The target is the omega subunit of DNA-directed RNA polymerase from Sulfurovum sp.: MRTEQLTAKAMEKVNFDKYLLANAVGKRAEKIANGAEVLLDYDTSGMKYTDIALREIAEGKITVSLEG

The starting binder is an antibody Fv: VH: EVQLVESGGGLVQPGGSLRLSCAASGFTFRHRWMNWVRQAPGKGLEWVGQINQKRQNYTTHYAESVKGRFTISRDDSKNSLYLQMNSLKTEDTAVYYCARLDHDRYGLDYWGQGTTVTVSS VL: DIVMTQTPLSLSVTPGQPASISCKSSQSLEDEIGISRLNWVLQKPGQSPQRLIYEASGRDSGVPDRFSGSGSGTDFTLKISRVEAEDVGVYYCMQSDELITFGQGTKLEIK

In silico complex, binder last:
């Protein structure tokens, strides 16, 4: 999936609230940095944790609560 | 509490070598990307380089000014970051800081107190 | 290589007055979400650097609200609404979009 399609898909998950998306991406990236398992089925070596988190949200592996 | 403590600074002649260490505690060191930053006397901050973690095969990146002379490494079993400095020049004189990458906000969230390297004839 | 340019390089400010520091990057610092990876870092006299601002405008924990960051893309500003004596030091902008690069620093002094 191309990068622009991934971002658009992730934005749909958060009703196009980029601040909610950025916060969810950052929180998930921090969990990965603290040892959480990456939820993508392919090789993510060389990726920033924020890029991994964005893909996880776009692919529906992580659900973002609109209420918090 | 997160702590980073640099050591190994000292006086060395041009062309010499020195190895710096950074001892980490209070976080899961093996999962973090780590950086070296230096500051020459009376000058600003200069990024030296970065080392990723095992997932990125410990890939390193360097500022052009040190590429080929400096090597960043880490020992995750000792929670330690290293900077091997070879072919030292007088312009390498600086306080050297280690700093942790914040994967949430993607900046440098914790810094050590620094260790001083002086390269002088 | 991203070049970060700060102006001014030195500021002398009367206590209680505002201060403003500009930072320009040679290329956009926006990530794919549209968040600028621009940080402001303060080094107080005799201390290690510390982060003040992340993502152009986010205040780090414990940073007073008299500090505010703004801007996006290539043009950024740090403002201090009322300078206090403890604000003295050197302020650096730092990009973290593609590795890390610092600006030259802006020395803030009280006059």
């Amino acid at each position: 999936m191309r990068t622009e399609q991934l971002t658009a898909k992730a934005m749909e998950k958060v009703n196009f609230d980029k601040y909610l998306l950025a916060n969810a991406v950052g929180k998930r990236a921090e969990k990965i940095a603290n040892g959480a398992e990456v939820l993508l089925d392919y090789d993510t070596s060389g990726m920033k944790y924020t890029d991994i988190a964005l893909r996880e949200i776009a692919e529906g592996k992580i659900t973002v609560s609109l209420e918090g | 509490e997160v702590q980073l403590v640099e050591s190994g600074g000292g006086l060395v002649q041009p062309g010499g070598s020195l190895r710096l260490s950074c001892a980490a505690s209070g976080f899961t060191f093996r999962h973090r990307w780590m950086n070296w930053v230096r500051q020459a006397p009376g000058k600003g901050l200069e990024w030296v380089g970065q080392i990723n973690q095992k997932r990125q095969n410990y890939t390193t990146h360097y500022a052009e000014s040190v590429k080929g002379r400096f090597t960043i490494s880490r020992d995750d079993s000792k929670n330690s970051l290293y900077l091997q400095m070879n072919s030292l020049k007088t312009e390498d004189t600086a306080v050297y800081y280690c700093a942790r990458l914040d994967h949430d906000r993607y900046g440098l969230d914790y810094w050590g107190q620094g260790t001083t390297v002086t390269v002088s004839s | 290589d991203i070049v970060m340019t700060q102006t001014p390089l030195s500021l002398s400010v009367t206590p209680g007055q505002p201060a403003s520091i500009s930072c320009k990057s040679s290329q956009s610092l926006e990530d794919e979400i549209g968040i600028s990876r621009l940080n402001w870092v303060l080094q107080k006299p005799g201390q290690s650097p510390q982060r003040l601002i992340y993502e152009a405008s986010g205040r780090d924990s414990g940073v007073p609200d008299r500090f505010s960051g703004s801007g996006s893309g290539t043009d950024f500003t740090l403002k201090i609404s009322r300078v206090e004596a403890e604000d003295v030091g050197v302020y650096y902008c730092m990009q973290s979009d593609e590795l890390i690069t610092f600006g030259q620093g802006t020395k803030l002094e009280i006059k």

The site is mostly helical. The light chain covers a hydrophobic patch formed by target Leu21, Ala22, Val25 and Leu54, while the heavy chain meets the target between Gly26 and Gly35 and around Lys48 and Tyr49. Numbering runs sequentially along each chain, without an antibody scheme. All structures and outcomes here are computed predictions, and none has been confirmed by experiment.

Round 1 changes heavy-chain His103 to Met and light-chain Ile33 to Phe. The histidine rests against target Ala33 and Tyr49, and the isoleucine against target Lys18, Leu21, Val25 and Leu54. With both in place, predicted binding falls sharply. The variant has no reliable pose, so the cause is unclear, and the starting design stays.

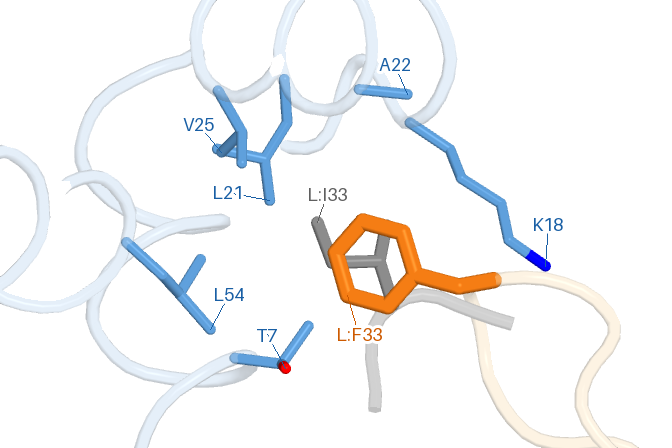
Light-chain Ile33 to Phe, with the old side chain gray, the new one orange, and target residues including Leu21, Val25 and Leu54 blue. Dashes in these pictures mark polar contacts in a single prediction; the text follows the consensus of the predictions, so the two can differ.

Round 2 changes heavy-chain His31 to Tyr and Asp104 to Glu. The histidine lies along target Ala33 to Gly35, hydrogen bonding to their backbone, and the aspartate touches target Gly26 and Glu30. This variant is predicted to bind more tightly than the start and becomes the best design so far. Tyr31 keeps the packing and trades those hydrogen bonds for one from its own backbone to target Tyr49, while Glu104 forms a salt bridge with target Lys27. Either substitution could account for the gain.

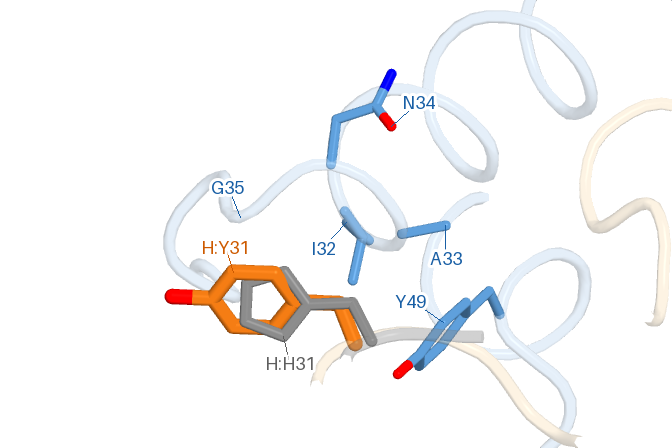
Heavy-chain His31 to Tyr, beside target Ala33, Asn34, Gly35 and Tyr49.

Round 3 changes heavy-chain Arg105 to Ser and light-chain Gly34 to Glu. The old residues only graze target Asn23 and Lys18, respectively. The modelled complex is weaker than that of the best design so far, so both are dropped. Its pose is uncertain, and such faint contacts do not explain the loss.

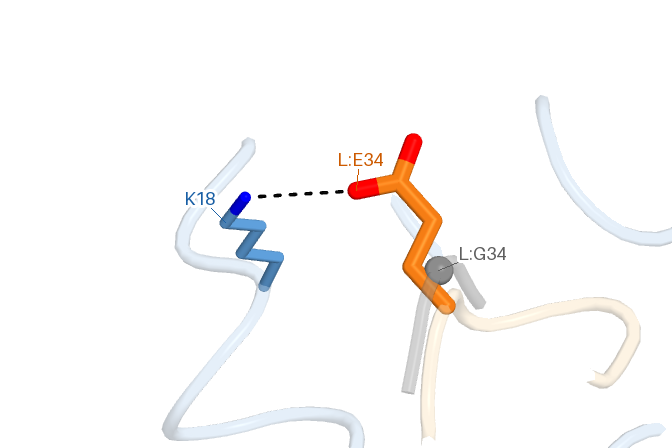
Light-chain Gly34 to Glu, near target Lys18.

Round 4 changes heavy-chain Gln56 to Asn and light-chain Glu32 to Leu. The glutamine skims the target loop around Ser45, and the glutamate touches target Thr3 close to the negative charge of target Asp51. With this pair, predicted binding rises greatly, and both are carried forward. Asn56 hydrogen bonds to the backbone of target Ser45, and Leu32 fits against target Thr3 and Leu54. Replacing charge repulsion with hydrophobic contact probably helps, though the two effects cannot be separated.

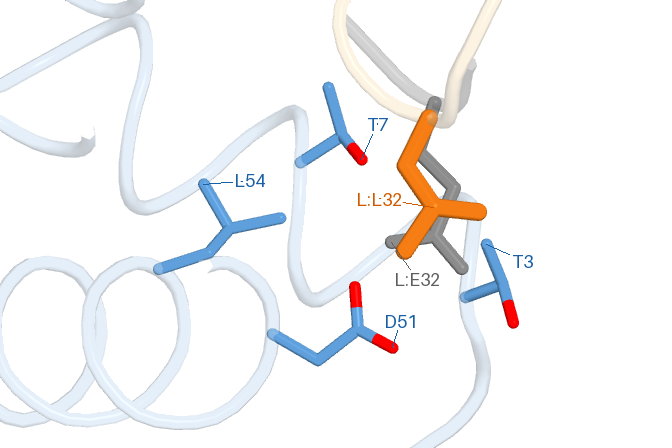
Light-chain Glu32 to Leu, among target Thr3, Thr7, Asp51 and Leu54.

Round 5 changes heavy-chain Trp33 to Gln and Tyr106 to Asp. Both rings lie against target Lys48, and the tryptophan also meets target Met47. The variant is expected to bind far less tightly than the best design so far and is set aside. No dependable pose emerges. Aromatic rings pack well along a lysine's hydrocarbon stem, so losing either may be costly.

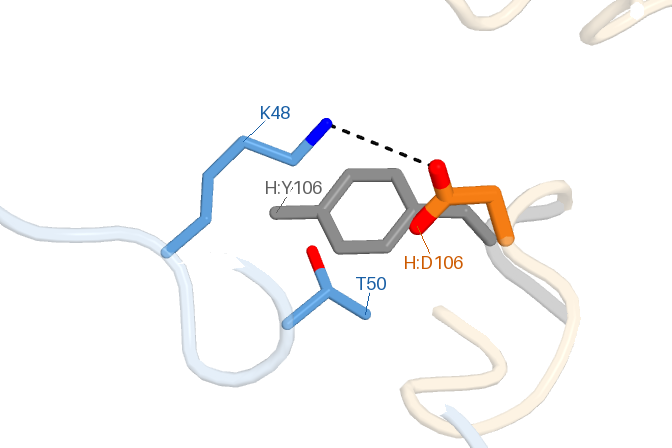
Heavy-chain Tyr106 to Asp, with target Lys48 and Thr50.

Round 6 changes heavy-chain Asn56 to Gly and Glu104 back to Asp. The asparagine bonds to the backbone of target Ser45, and the glutamate now touches target Gly26 near the like-charged Glu30. The computed complex is about as tight as that of the best design so far, which stays. Asp104 regains packing and a backbone hydrogen bond with target Glu30, and heavy-chain Asn52 takes over the bond to Ser45. These contacts may offset what is lost.

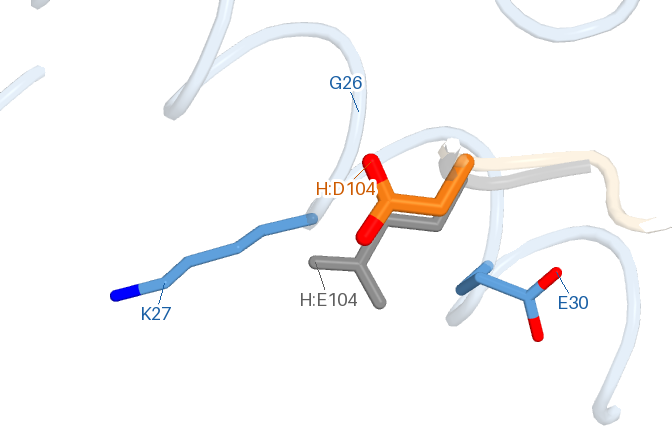
Heavy-chain Glu104 to Asp, beside target Gly26, Lys27 and Glu30.

Round 7 changes heavy-chain His103 to Gly and light-chain Leu32 back to Glu. The histidine contacts target Ala33 and Tyr49, and the leucine target Thr3 and Leu54. With these substitutions, predicted binding drops steeply, and neither is kept. The binder cannot be placed reliably. The missing ring and the return of an acid near target Asp51 are both plausible causes.

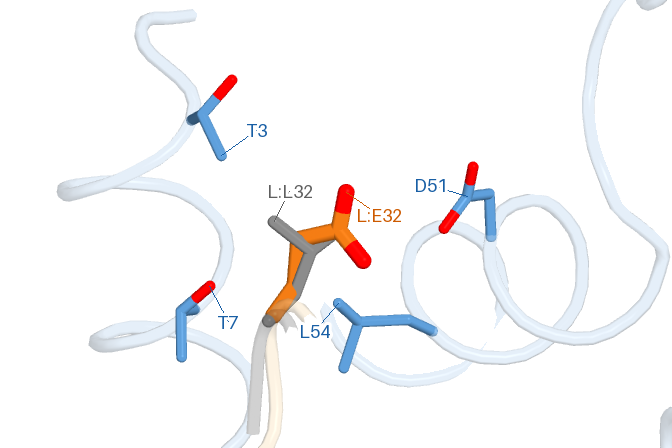
Light-chain Leu32 to Glu, near target Thr3, Asp51 and Leu54.

Round 8 changes heavy-chain Arg32 to Ala and Arg55 to His. On the target, Arg32 forms a salt bridge with Glu30, touches Ala33 and hydrogen bonds to Asn34, while Arg55 bonds to Thr44 and leans on Tyr49. The variant is predicted to bind much more weakly and is discarded. Ala32 makes no lasting contact, and His55 keeps only the Thr44 bond. The lost salt bridge is a likely contributor, though it is not tested alone.

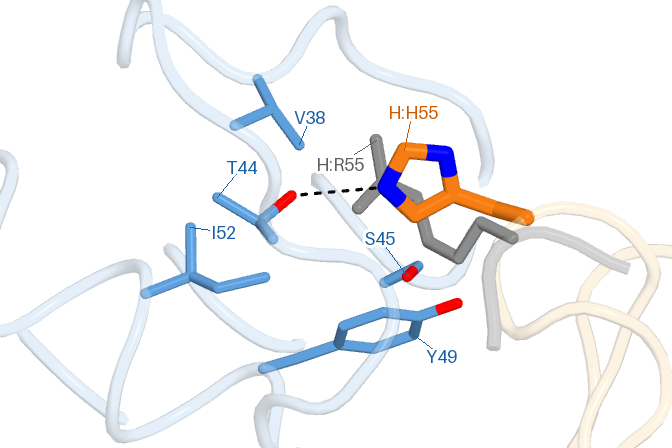
Heavy-chain Arg55 to His, with target Thr44, Ser45 and Tyr49.

Round 9 changes only heavy-chain Arg105 to Tyr, where the arginine just brushes target Asn23. The modelled complex is far weaker than that of the best design so far, so arginine stays. Tyr105 finds no steady partner on the target. The contacts do not explain so large a loss, although the arginine might help shape its own loop.

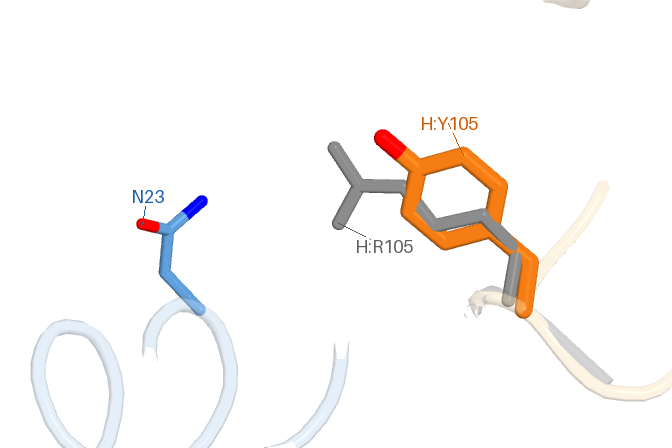
Heavy-chain Arg105 to Tyr, near target Asn23.

Round 10 changes light-chain Leu32 to Phe and Ile35 to Thr. The leucine sits on target Thr3 and Leu54, and the isoleucine on target Lys18, Tyr19 and Ala22. With both present, computed binding falls a long way, and the pair is dropped. There is no trustworthy pose, but the ring may be too bulky, or threonine too small and polar for this patch.

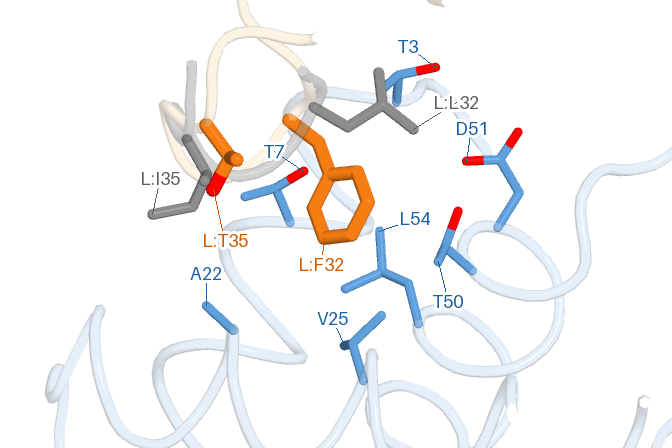
Light-chain Leu32 to Phe and Ile35 to Thr, with target Thr3, Ala22, Val25 and Leu54.

Round 11 changes heavy-chain Asp102 to Glu, at a position close to the like charge of target Glu30. This variant is expected to bind far less tightly, so aspartate remains. The pose is unresolved. A longer side chain could bring the negative charges closer together or disturb the binder's loop.

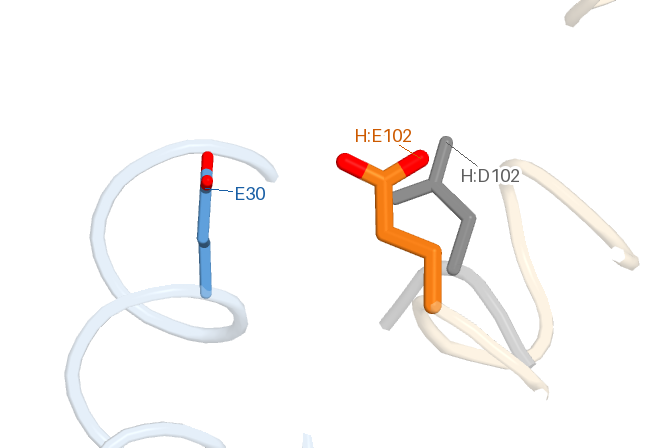
Heavy-chain Asp102 to Glu, near target Glu30.

Round 12 tries heavy-chain His103 to Met by itself, replacing the ring that meets target Ala33 and Tyr49. The predicted complex is much weaker than that of the best design so far, and histidine stays. Methionine touches the same residues, but heavy-chain Arg32 loses its salt bridge to target Glu30, and heavy-chain Tyr31 its bond to target Tyr49. The histidine's shape may therefore keep neighbouring contacts aligned.

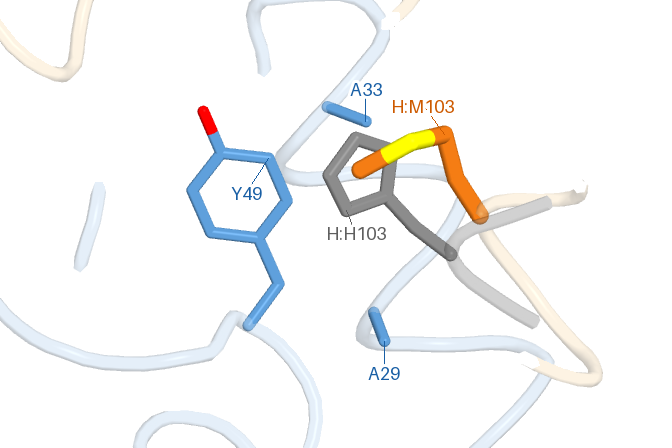
Heavy-chain His103 to Met, among target Ala29, Ala33 and Tyr49.

Round 13 changes heavy-chain Gln53 to Asp, where the glutamine hydrogen bonds to target Tyr49. With aspartate in place, predicted binding rises, and the substitution is carried forward. The bond persists, and heavy-chain Trp33 now also presses against Tyr49. Heavy-chain Arg55 gives up its target Thr44 bond and Tyr49 packing to bond with the backbone of target Ile32 and Ala36. A shorter, charged acceptor may suit the tyrosine hydroxyl and let its neighbours settle.

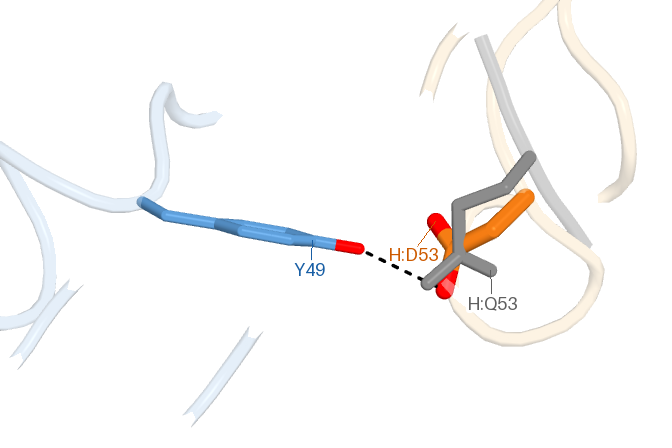
Heavy-chain Gln53 to Asp, beside target Tyr49.

Round 14 changes light-chain Arg37 to Gln, where the arginine makes only glancing contact with target Thr50. The variant is predicted to bind about as tightly as the best design so far and is not adopted. Gln37 has no persistent target contact, which suggests a peripheral position.

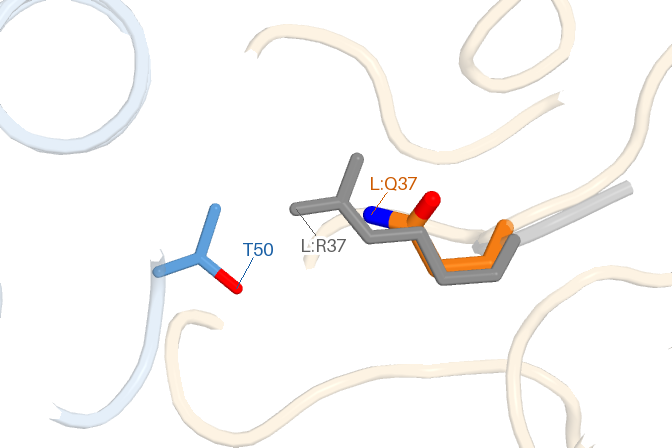
Light-chain Arg37 to Gln, near target Thr50.

Round 15 changes light-chain Gly34 to Gln and Asp97 to Trp. The glycine scarcely reaches target Lys18, while the aspartate holds target Lys48 through a salt bridge and a backbone hydrogen bond. The modelled complex is about as tight as before, so neither is kept. The Gln34 backbone bonds to Lys18, and Trp97 retains the backbone bond while lying against Lys48. These contacts may make up for the salt bridge.

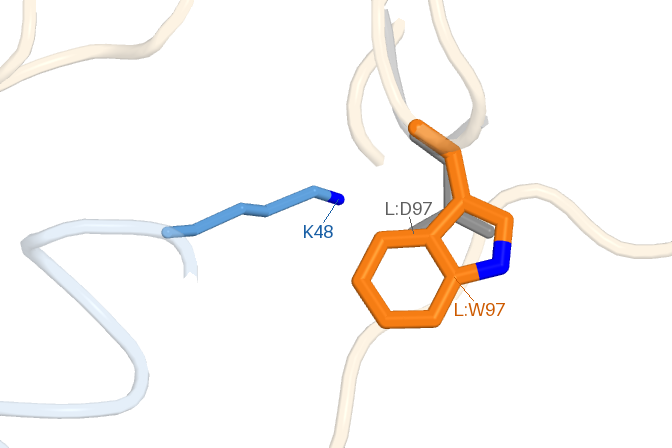
Light-chain Asp97 to Trp, beside target Lys48.

Round 16 changes heavy-chain Asp102 to Ala and Glu104 to Arg. Both acids sit near target Glu30, and Glu104 also touches target Gly26 and pairs with target Lys27. With the two replaced, predicted binding falls heavily, and the acids stay. No reliable pose is found. Arginine beside Lys27, or an altered loop shape, may outweigh any relief from repulsion.

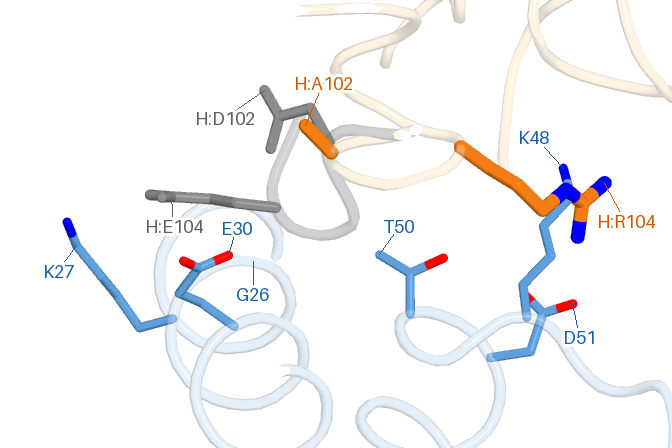
Heavy-chain Asp102 to Ala and Glu104 to Arg, laid onto the earlier design's pose near target Gly26, Lys27 and Glu30.

Round 17 changes heavy-chain His103 to Ser, again at the contact with target Ala33 and Tyr49. The variant is computed to bind far less tightly and is rejected. Serine only skims these residues and their neighbours, and heavy-chain Trp33 loses its packing against Tyr49. Together with the methionine result, this suggests that neither polarity nor bulk alone replaces the histidine ring.

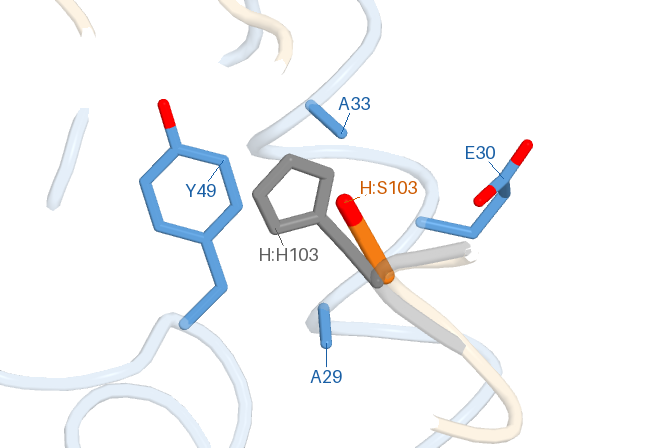
Heavy-chain His103 to Ser, among target Ala29, Glu30, Ala33 and Tyr49.

The best design overall comes from round 13 and is predicted, with a confidently modelled interface, to bind far more tightly than the start. It carries heavy-chain His31 to Tyr, Gln53 to Asp, Gln56 to Asn and Asp104 to Glu, plus light-chain Glu32 to Leu.

Its sequence is: VH: EVQLVESGGGLVQPGGSLRLSCAASGFTFRYRWMNWVRQAPGKGLEWVGQINDKRNNYTTHYAESVKGRFTISRDDSKNSLYLQMNSLKTEDTAVYYCARLDHERYGLDYWGQGTTVTVSS VL: DIVMTQTPLSLSVTPGQPASISCKSSQSLEDLIGISRLNWVLQKPGQSPQRLIYEASGRDSGVPDRFSGSGSGTDFTLKISRVEAEDVGVYYCMQSDELITFGQGTKLEIK

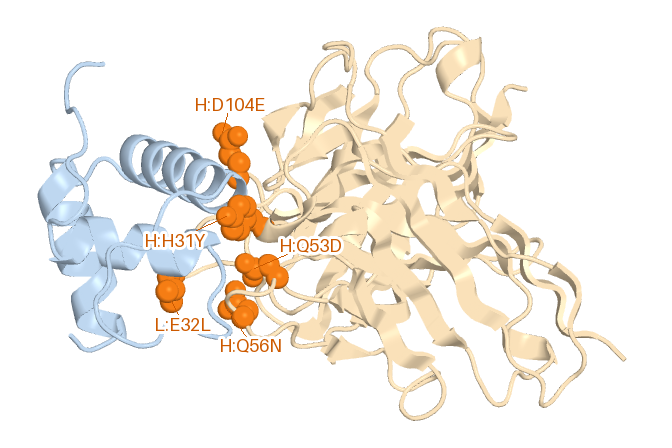
The whole final complex, with the target pale blue, the binder pale orange, and side chains that differ from the start as orange spheres.

The predictions favor a binder that surrounds target Ala33, Lys48 and Tyr49 with rings: heavy-chain Tyr31, Trp33, Tyr106 and, on the clearest evidence, His103. They also favor heavy-chain Asp53 as a short hydrogen-bond acceptor for target Tyr49. On evidence from paired substitutions, they prefer heavy-chain Arg32 opposite target Glu30, and branched hydrophobic side chains at light-chain positions 32, 33 and 35. Heavy-chain position 104 appears to accept either acid, and light-chain positions 37 and 97 show some latitude.

The modelled results argue against an acid at light-chain position 32 near target Asp51, and against phenylalanine there or at position 33, although each was tested alongside another change. They also discourage replacing heavy-chain Asp102 or Arg105, which seem to matter more than their target contacts would suggest.